# Fitting a nanobody to the helical face of a HEPN domain

A surface that mixes oily and charged side chains poses an awkward chemical problem: a binder must cover the nonpolar groups without stripping water from charges that it cannot pair. The site studied here, on a HEPN domain-containing protein from the TACK group of archaea, was such a surface. Its helices displayed leucine, isoleucine and methionine among glutamates, lysines and glutamines.

Target sequence: MIDPYRRGWALRYLREAKAELEAARKMPYMAPSLILEAIRKARNAIYYSLGEPAFIENVVRENIEKPQAGNDPILKCLVEIEEMLQQLAQLEEVNEEKAMKQADSLIQLASEIVEAVIGEKVEE

Starting nanobody: QVQLVESGGGLVQAGGSLRLSCAASGSISFLTIMGWYRQAPGKERELVAAITPLGRAKYADSVKGRFTISRDNAKNTVYLQMNSLKPEDTAVYYCNFEKLVFGSTEGEPDEYWGKGTPVTVSS

Computed backbone of the complex, before any changes:
């Protein structure tokens, strides 16, 4: 069972991720940075739902460097999200419409994971 | 290169059932939404159902309760079980795989479409 502190942060990060993506729709000038931050917050929501964020981040980093035979679907999600964030941070230009769609899908996936962990539905 | 191969379409009487399958040839990112779309003659292509990597499904209102989407991640395959078929379900059904993240290889597409499999539901 998740403790109230981590539950609270996980839910807050999901709400903020959704709000930042909506703001990106309204502010095209700021959209690339808002999209990136929304994805980071969706990732953080998953981290907080699973455990101590620094520990989870370390496990993810280890699996990027030395992929293991583990079949944890959530870990696979986190590894691929982290790889995407690293690629986006290095791009000079991002296709905003594509990135918006991908961020929307990733936030929805993060909500699915958090809901599974906390045992209750998270409103979109 | 990834190719999507649909199967299971055909002609069926109203009230009948069909099961569509769509398998990917090649390597597919785990962060992929798999889905089914359909297009009837003279109409826009519409989403029928989609399923996330972890198994959460979403359906068009017109098919809720009658259609069930599922996926087999080990086989990179998505299925659509269509029950209680109606003539208005007549369409070409397309599978779609959409990546949630950028690929690591420059020039790779972020989504794939099948060629389509016709479904005809007679009265």
């Amino acid at each position: 069972m998740i403790d109230p502190y981590r539950r609270g942060w996980a839910l807050r990060y999901l709400r903020e991720a959704k709000a930042e993506l909506e703001a990106a729709r309204k502010m095209p000038y700021m959209a690339p940075s808002l999209i990136l931050e929304a994805i980071r917050k969706a990732r953080n929501a998953i981290y907080y739902s699973l455990g101590e964020p620094a520990f989870i981040e370390n496990v993810v980093r280890e699996n990027i460097e030395k992929p293991q035979a583990g079949n944890d679907p959530i870990l696979k999600c986190l590894v691929e999200i982290e790889e995407m964030l690293q690629q986006l941070a290095q791009l000079e230009e991002v296709n905003e419409e594509k990135a918006m769609k991908q961020a929307d899908s990733l936030i929805q996936l993060a909500s699915e994971i958090v809901e599974a962990v906390i045992g209750e539905k998270v409103e979109e | 290169q990834v190719q999507l191969v649909e199967s299971g379409g055909g002609l069926v009487q109203a009230g009948g059932s069909l099961r569509l399958s769509c398998a990917a040839s090649g390597s597919i990112s785990f962060l992929t939404i798999m889905g089914w779309y359909r297009q009837a003659p003279g109409k826009e292509r519409e989403l029928v159902a989609a399923i996330t990597p972890l198994g959460r499904a979403k359906y068009a209102d017109s098919v809720k309760g009658r259609f069930t989407i599922s996926r087999d991640n080990a086989k990179n395959t998505v299925y659509l079980q269509m029950n209680s078929l109606k003539p208005e379900d007549t369409a070409v059904y397309y599978c779609n795989f959409e990546k949630l993240v950028f690929g690591s290889t420059e020039g790779e597409p972020d989504e794939y479409w099948g060629k389509g499999t016709p479904v005809t539901v007679s009265s």

All structures were models, and computation, not experiment, decided whether a mutation helped binding, hurt it or left it alone. Nanobody residues are numbered sequentially, without an antibody numbering scheme.

In the starting model, the binder's CDR1 loop lay against target P73, K76, C77 and E80, while CDR2 reached target L109, E112, I113 and E115. CDR3 covered target M84, L88 and L91 and the helix from K98 to L106. Each variant was made from the parent sequence, meaning the best design up to that point.

## 1. F102Q

The CDR3 mutation F102Q was predicted to diminish binding. Binder F102 had rested against target L88, L91 and Q102, whereas the glutamine variant could not be placed reliably. A polar amide probably made a poor cover for the leucines when no other nonpolar group took over. The starting sequence remained the parent.

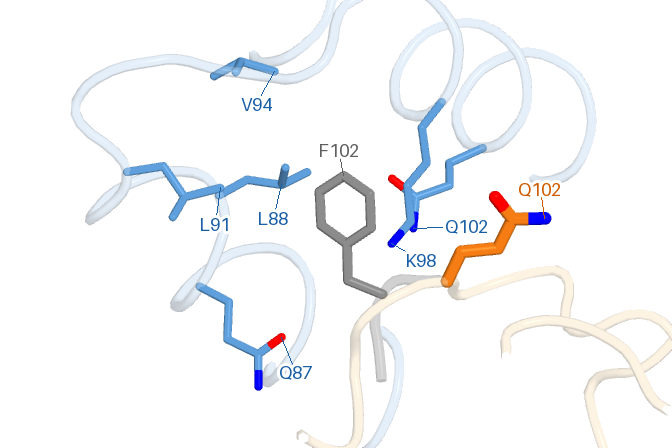
Binder mutation F102Q, with the old side chain in gray, the new one in orange, and target residues including L88, L91 and Q102 in blue. Throughout, dashed lines are the polar contacts of just the one model drawn; only those that persist from model to model count as bonds in the text.

## 2. V101G

With V101G in CDR3, the modelled interface improved. Binder V101 had touched target M84; glycine gave up that contact and formed a backbone hydrogen bond to target Q102. Binder K99 also gained a backbone hydrogen bond to that glutamine, while binder S29 lost its bond to target E80. Removing the branched side chain may have let the loop bring its backbone within reach. V101G was carried forward.

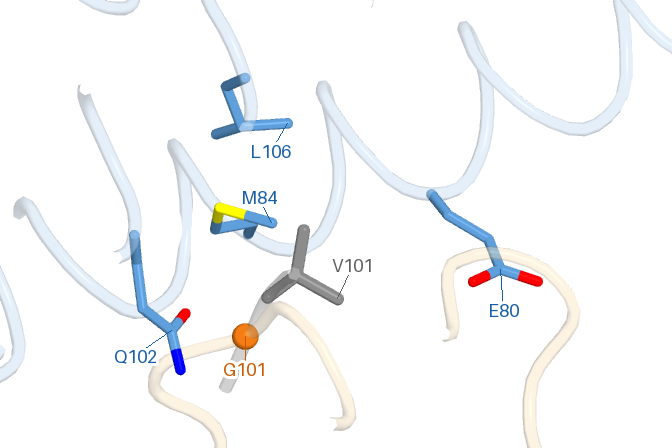
Binder mutation V101G beside target E80, M84, Q102 and L106.

## 3. F102T and S104L

The variant combining F102T and S104L in CDR3 outperformed the parent sequence in silico. Binder F102 had by now covered target I39, M84, L88, A99 and Q102, while binder S104 had no lasting partner. Afterwards, binder T102 made a backbone hydrogen bond to target Q102, and binder L104 settled against target M84, L88 and A99, bonding backbone to backbone with target N95.

Binder T105 also gained contact with target L91, although binder E98 lost its salt bridge to target K101 and binder K99 its bond to target Q102. The job of covering the hydrophobic patch appeared to have passed along the loop. Both mutations were kept, with the credit belonging to the pair.

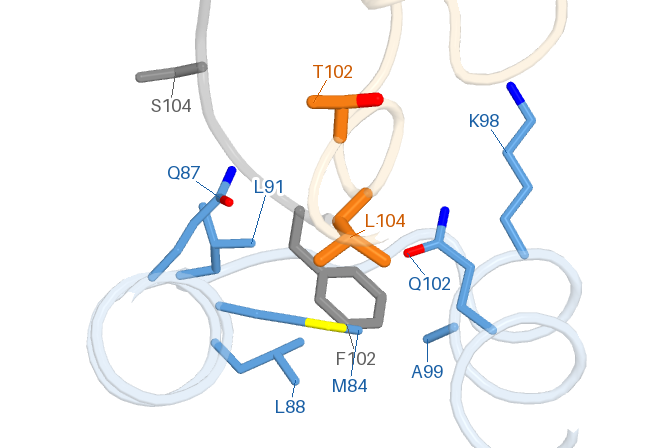
Binder mutations F102T and S104L with target M84, L88, A99 and Q102.

## 4. L31F and G55Y

Pairing L31F in CDR1 with G55Y in CDR2 was computed to be strongly unfavorable. Binder L31 had nestled among target C77, E80, I81 and L106, with a backbone hydrogen bond to E80, and binder G55 had only grazed target E112. No dependable pose emerged for the variant. Either ring might have been too bulky for its surroundings, and both mutations were discarded.

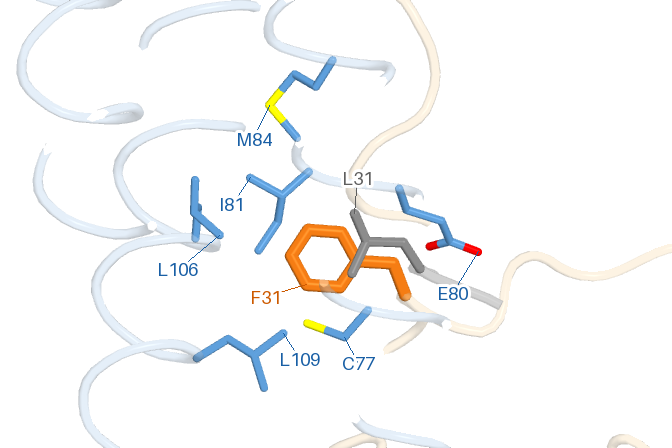
Binder mutation L31F among target C77, E80, I81 and L106.

## 5. L100F and G103R

Together, the CDR3 mutations L100F and G103R were expected to reduce affinity sharply. Binder L100 had lain along target Q102, S105 and L106, while binder G103 had brushed target N95 and K98. The new complex was too uncertain for its contacts to be read. Crowding within the loop was plausible, since both residues grew. The parent sequence was retained.

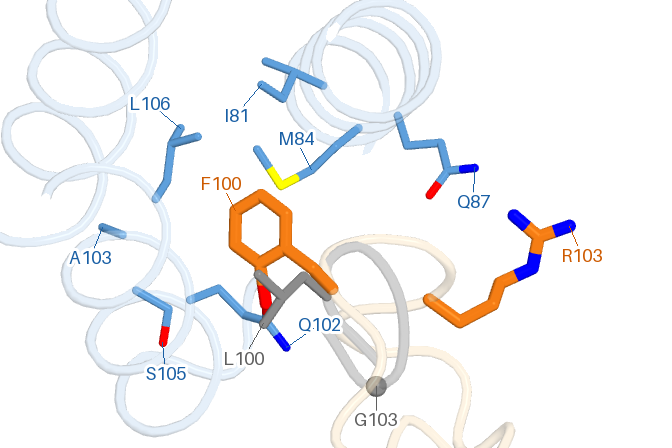
Binder mutations L100F and G103R with target M84, Q102, S105 and L106.

## 6. G103H and L104F

The modelled interface deteriorated markedly with G103H and L104F. Like the glycine before it, binder H103 made only glancing contact, now with target Q87 and K98. Binder F104 kept the leucine's nonpolar partners and added target L91 and V94, but lacked the backbone bond to target N95. Binder T102 lost its bond to target Q102, and binder D110 its salt bridge to target K98.

Wider hydrophobic coverage apparently did not repay the lost polar interactions. Neither mutation was kept.

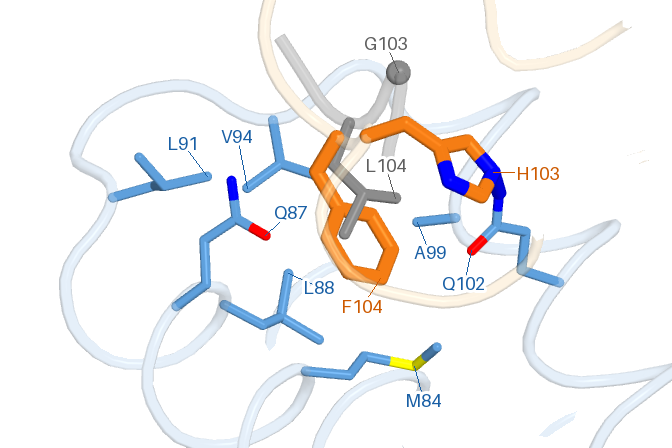
Binder mutations G103H and L104F near target M84, Q87, L88, L91 and V94.

## 7. G103R

On its own, G103R was predicted to diminish binding greatly. The light contact of binder G103 with target N95 and K98 gave way to a complex with no trustworthy arrangement. The loop may have needed glycine's small size or backbone freedom, and a positive charge near target K98 could have added repulsion. Arginine alone was thus enough to account for variant 5, leaving the effect of L100F unknown. The parent sequence stood.

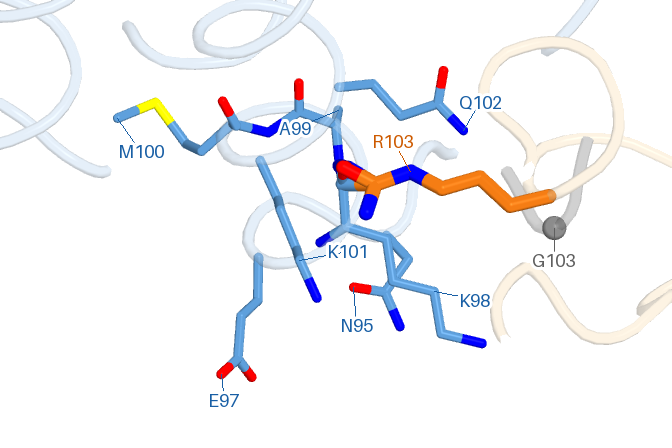
Binder mutation G103R beside target N95, E97, K98 and K101.

## 8. L31Y and E108N

The variant carrying L31Y in CDR1 and E108N in CDR3 underperformed badly in silico. Binder L31 had fitted against target C77, E80, I81 and L106, whereas binder E108 had scarcely reached target K98. The variant found no convincing pose and was dropped. Its resemblance to variant 4 suggested that aromatic rings fitted poorly at binder position 31, although neither ring was tested alone.

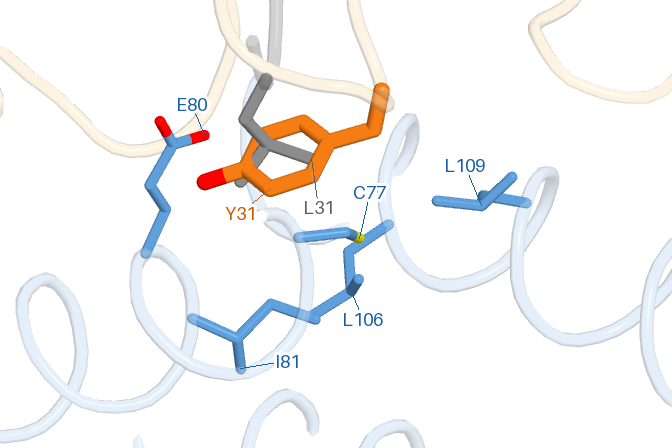
Binder mutation L31Y among target C77, E80, I81, L106 and L109.

## 9. L104M and E111R

L104M with E111R, both in CDR3, was computed to be highly unfavorable. Binder L104 had covered target M84, L88 and A99, and binder E111 had formed a salt bridge with target K101. No reliable new contacts could be assigned. Reversing the charge probably set arginine against lysine, while the more flexible methionine may have filled the patch less snugly. Both were rejected.

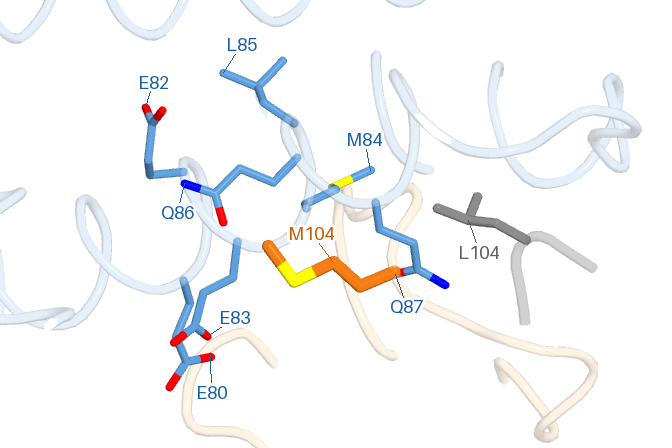
Binder mutation L104M, with the variant laid onto the parent's pose, near target E83, M84, L85 and Q87.

## 10. T105L

The single CDR3 mutation T105L was expected to reduce affinity substantially. Binder T105 had leaned on target L91, but leucine met target Q87 instead. Binder L100 and T102 lost their interactions with target Q102, and binder L54 left target C77. In exchange, polar links returned from binder S29, E98 and K99 to target E80, K101 and Q102, respectively.

Such scattered changes suggested a shift in how the nanobody sat, though they did not clearly explain so large a penalty. Threonine stayed.

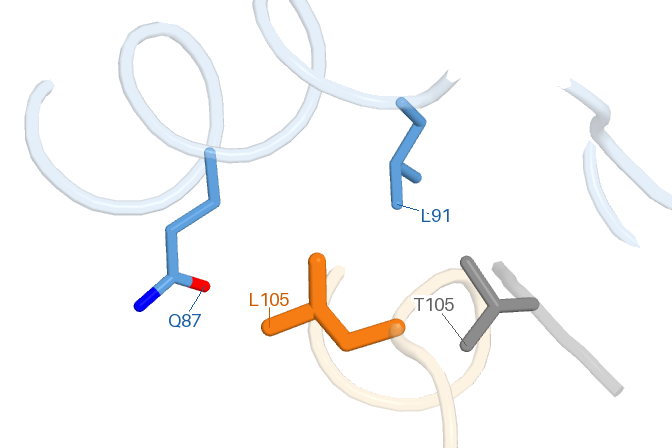
Binder mutation T105L, with the old binder laid onto the new pose, beside target Q87 and L91.

## 11. L104S and P109S

When L104S and P109S were introduced into CDR3, the modelled interface deteriorated severely. Binder L104 had supplied nonpolar contact with target M84, L88 and A99, while binder P109 had no consistent partner. The variant's position on the target was unresolved. Serine was probably too small and polar for the patch, and losing proline may also have loosened the loop. The parent sequence was unchanged.

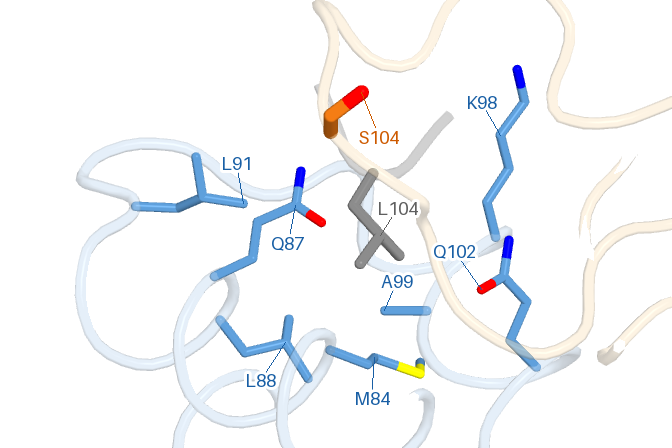
Binder mutation L104S, with the variant laid onto the parent's pose, near target M84, L88, L91 and A99.

## 12. E98F

E98F, near the start of CDR3, was predicted to boost binding. Binder E98 had only skimmed target K101, Q102 and S105, whereas phenylalanine packed against target K101 and Q102. Binder G103 and T105 gained backbone hydrogen bonds to target K98, although binder D110 lost its salt bridge there and binder L31 lost contact with target I81.

Lysine and glutamine carry methylene groups beneath their polar tips, and the ring probably used that surface better than a largely unpaired carboxylate had. E98F joined the parent sequence.

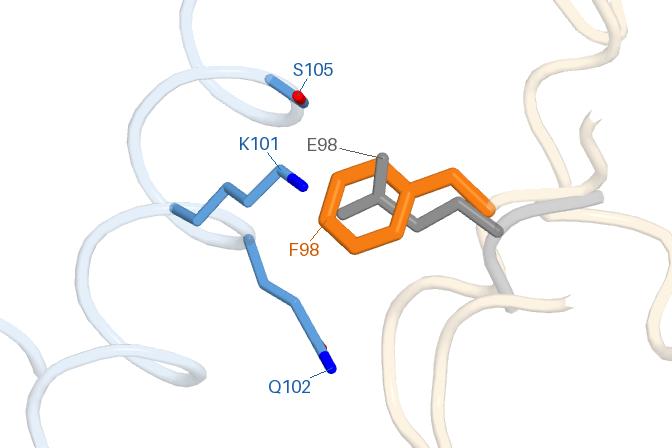
Binder mutation E98F against target K101, Q102 and S105.

## 13. T105R and D110K

The CDR3 pair T105R and D110K underperformed by a wide margin in silico. Binder T105 had touched target L91 and made a backbone bond to target K98; binder D110 had rested on that lysine and hydrogen-bonded to target Q102. The variant yielded no credible pose. Extra positive charge near target K98 and K101 was a likely liability, and neither mutation was retained.

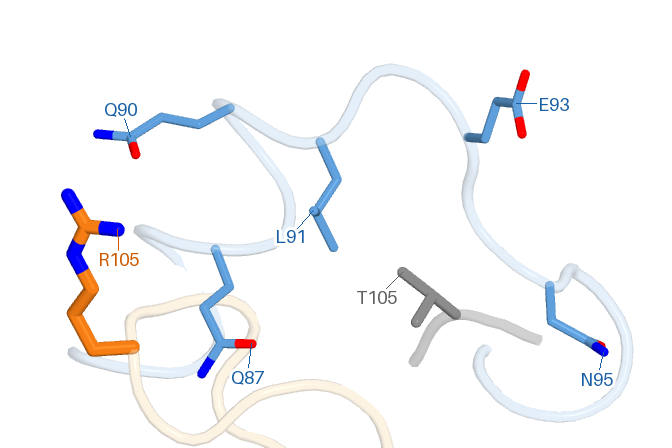
Binder mutation T105R, with the variant laid onto the parent's pose, near target Q87, L91, E93 and N95.

## 14. G101Y

G101Y was computed to be very unfavorable. Binder G101 had hydrogen-bonded through its backbone to target Q102, but with tyrosine the complex could not be modelled with confidence. Glycine had now outranked both valine and tyrosine, suggesting that this part of CDR3 worked best without a side chain. It remained in the parent sequence.

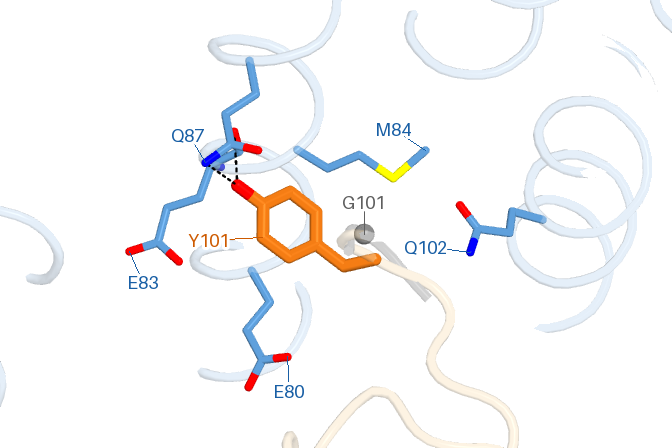
Binder mutation G101Y with target E80, M84, Q87 and Q102.

## 15. G103I and D110P

A steep reduction in affinity was expected from G103I with D110P. Binder G103 had made a backbone bond to target K98, and binder D110 had engaged target K98 and Q102. The variant had no well-defined placement. Branched isoleucine and cyclic proline both restrict the backbone, so either could have distorted CDR3. Both were set aside.

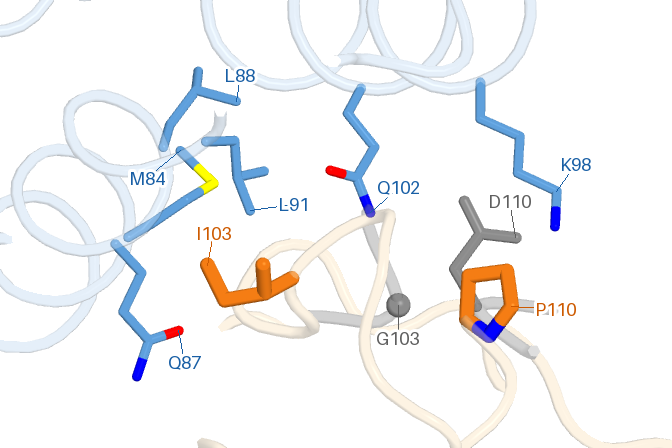
Binder mutations G103I and D110P with target L88, L91, K98 and Q102.

## 16. T102F and P109S

Combining the reversion T102F with P109S was predicted to diminish binding. Binder F102 spread over target I39, M84, L88, V94, A99 and Q102, with a backbone bond to target Q87 replacing threonine's bond to target Q102. Binder S109 lacked the proline's faint contact with target K98. Meanwhile, binder L100 left target L106, binder L104 left target L88, and binder G103 lost its bond to target K98.

The ring may have competed with binder L104 for a patch already occupied, although a contribution from P109S could not be excluded. The parent sequence was kept.

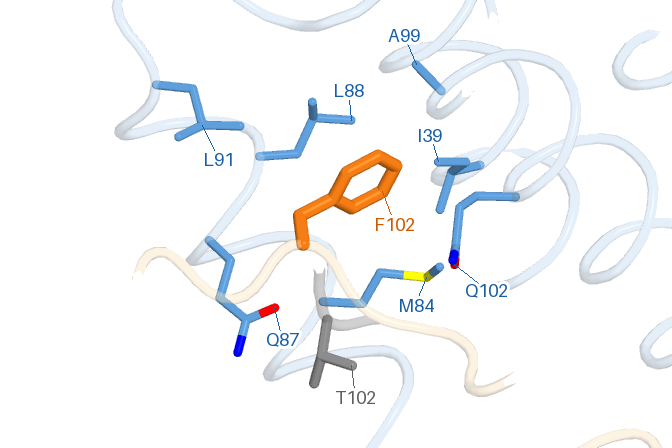
Binder mutation T102F among target I39, M84, Q87, L88 and A99.

## 17. S29R and K99E

S29R in CDR1 together with K99E in CDR3 was expected to enhance affinity. Binder S29 had hardly touched target E80. Arginine lay along that residue, hydrogen-bonded to its backbone and formed salt bridges with target E80 and E83. Binder position 99 stayed at the fringe of target Q102, and binder T105 lost its backbone bond to target K98.

The long cationic side chain seemed well suited to this acidic patch, but K99E might also have helped by making CDR3 more negative near the target's lysines. Both mutations were carried forward.

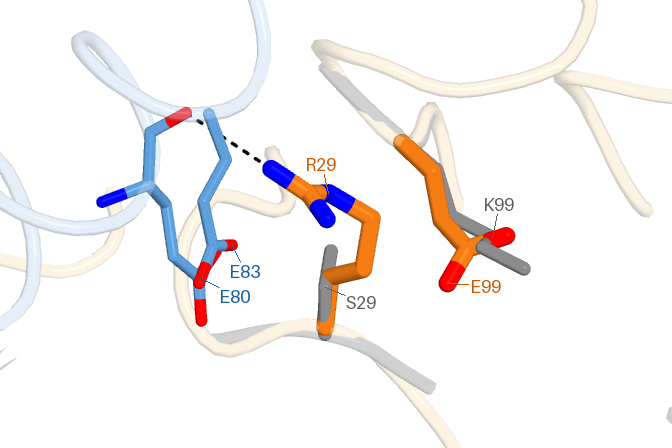
Binder mutations S29R and K99E with target E80 and E83.

## 18. D110E

The conservative CDR3 mutation D110E underperformed in silico. Glutamate kept the aspartate's packing against target K98 and added a salt bridge to it, but lacked the hydrogen bond to target Q102. Binder G103 also lost its backbone bond to target K98. The extra methylene probably upset the local hydrogen-bond geometry, so aspartate was retained.

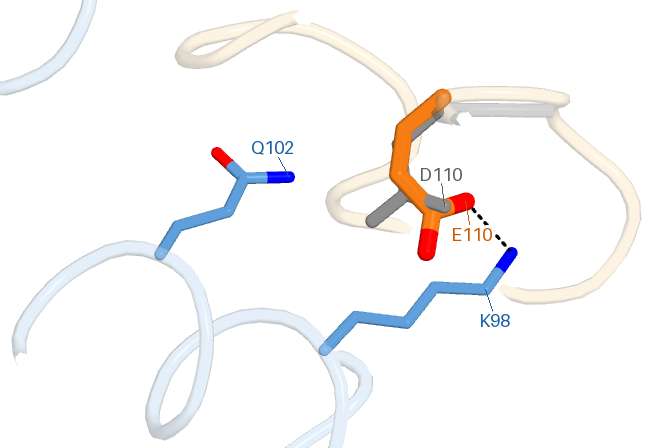
Binder mutation D110E beside target K98 and Q102.

## What the predictions favored

The best design was variant 17, which carried S29R, E98F, K99E, V101G, F102T and S104L. It far outperformed the starting nanobody in silico, and its interface was predicted with confidence.

Final sequence: QVQLVESGGGLVQAGGSLRLSCAASGSIRFLTIMGWYRQAPGKERELVAAITPLGRAKYADSVKGRFTISRDNAKNTVYLQMNSLKPEDTAVYYCNFFELGTGLTEGEPDEYWGKGTPVTVSS

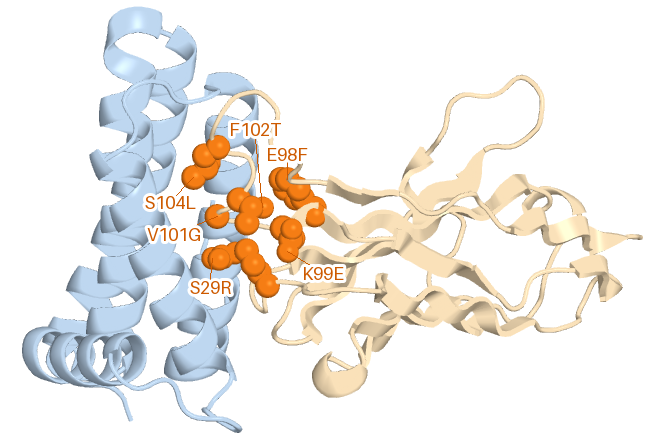
The final complex, with the target in pale blue, the binder in pale orange, and side chains that differ from the start as orange spheres.

The predictions favored a nonpolar anchor on the patch around target L88 and A99, best supplied by binder L104 alongside a small T102. Binder F98 and L100 covered the helix from target K101 to L106. Binder G101, T102 and G103 offered backbone hydrogen bonds to target Q87, Q102 and K98, and threonine was preferred to leucine at binder position 105.

The favored charges complemented their surroundings: binder R29 faced target E80 and E83, while binder D110 and E111 faced target K98 and K101. Binder F30, L31 and L54 provided further nonpolar packing around target P73 and C77, and binder T52 and R56 paired with target E112 and E115, although of these only L31 was varied.

The models argued against adding side chains at binder positions 101 and 103, leaving the hydrophobic patch with only polar cover, or lengthening binder D110. With less certainty, because the mutations came in pairs, they also disfavored aromatic rings at binder position 31, replacements for binder L104, a second bulky group on its patch, and positive charges facing the target's lysines.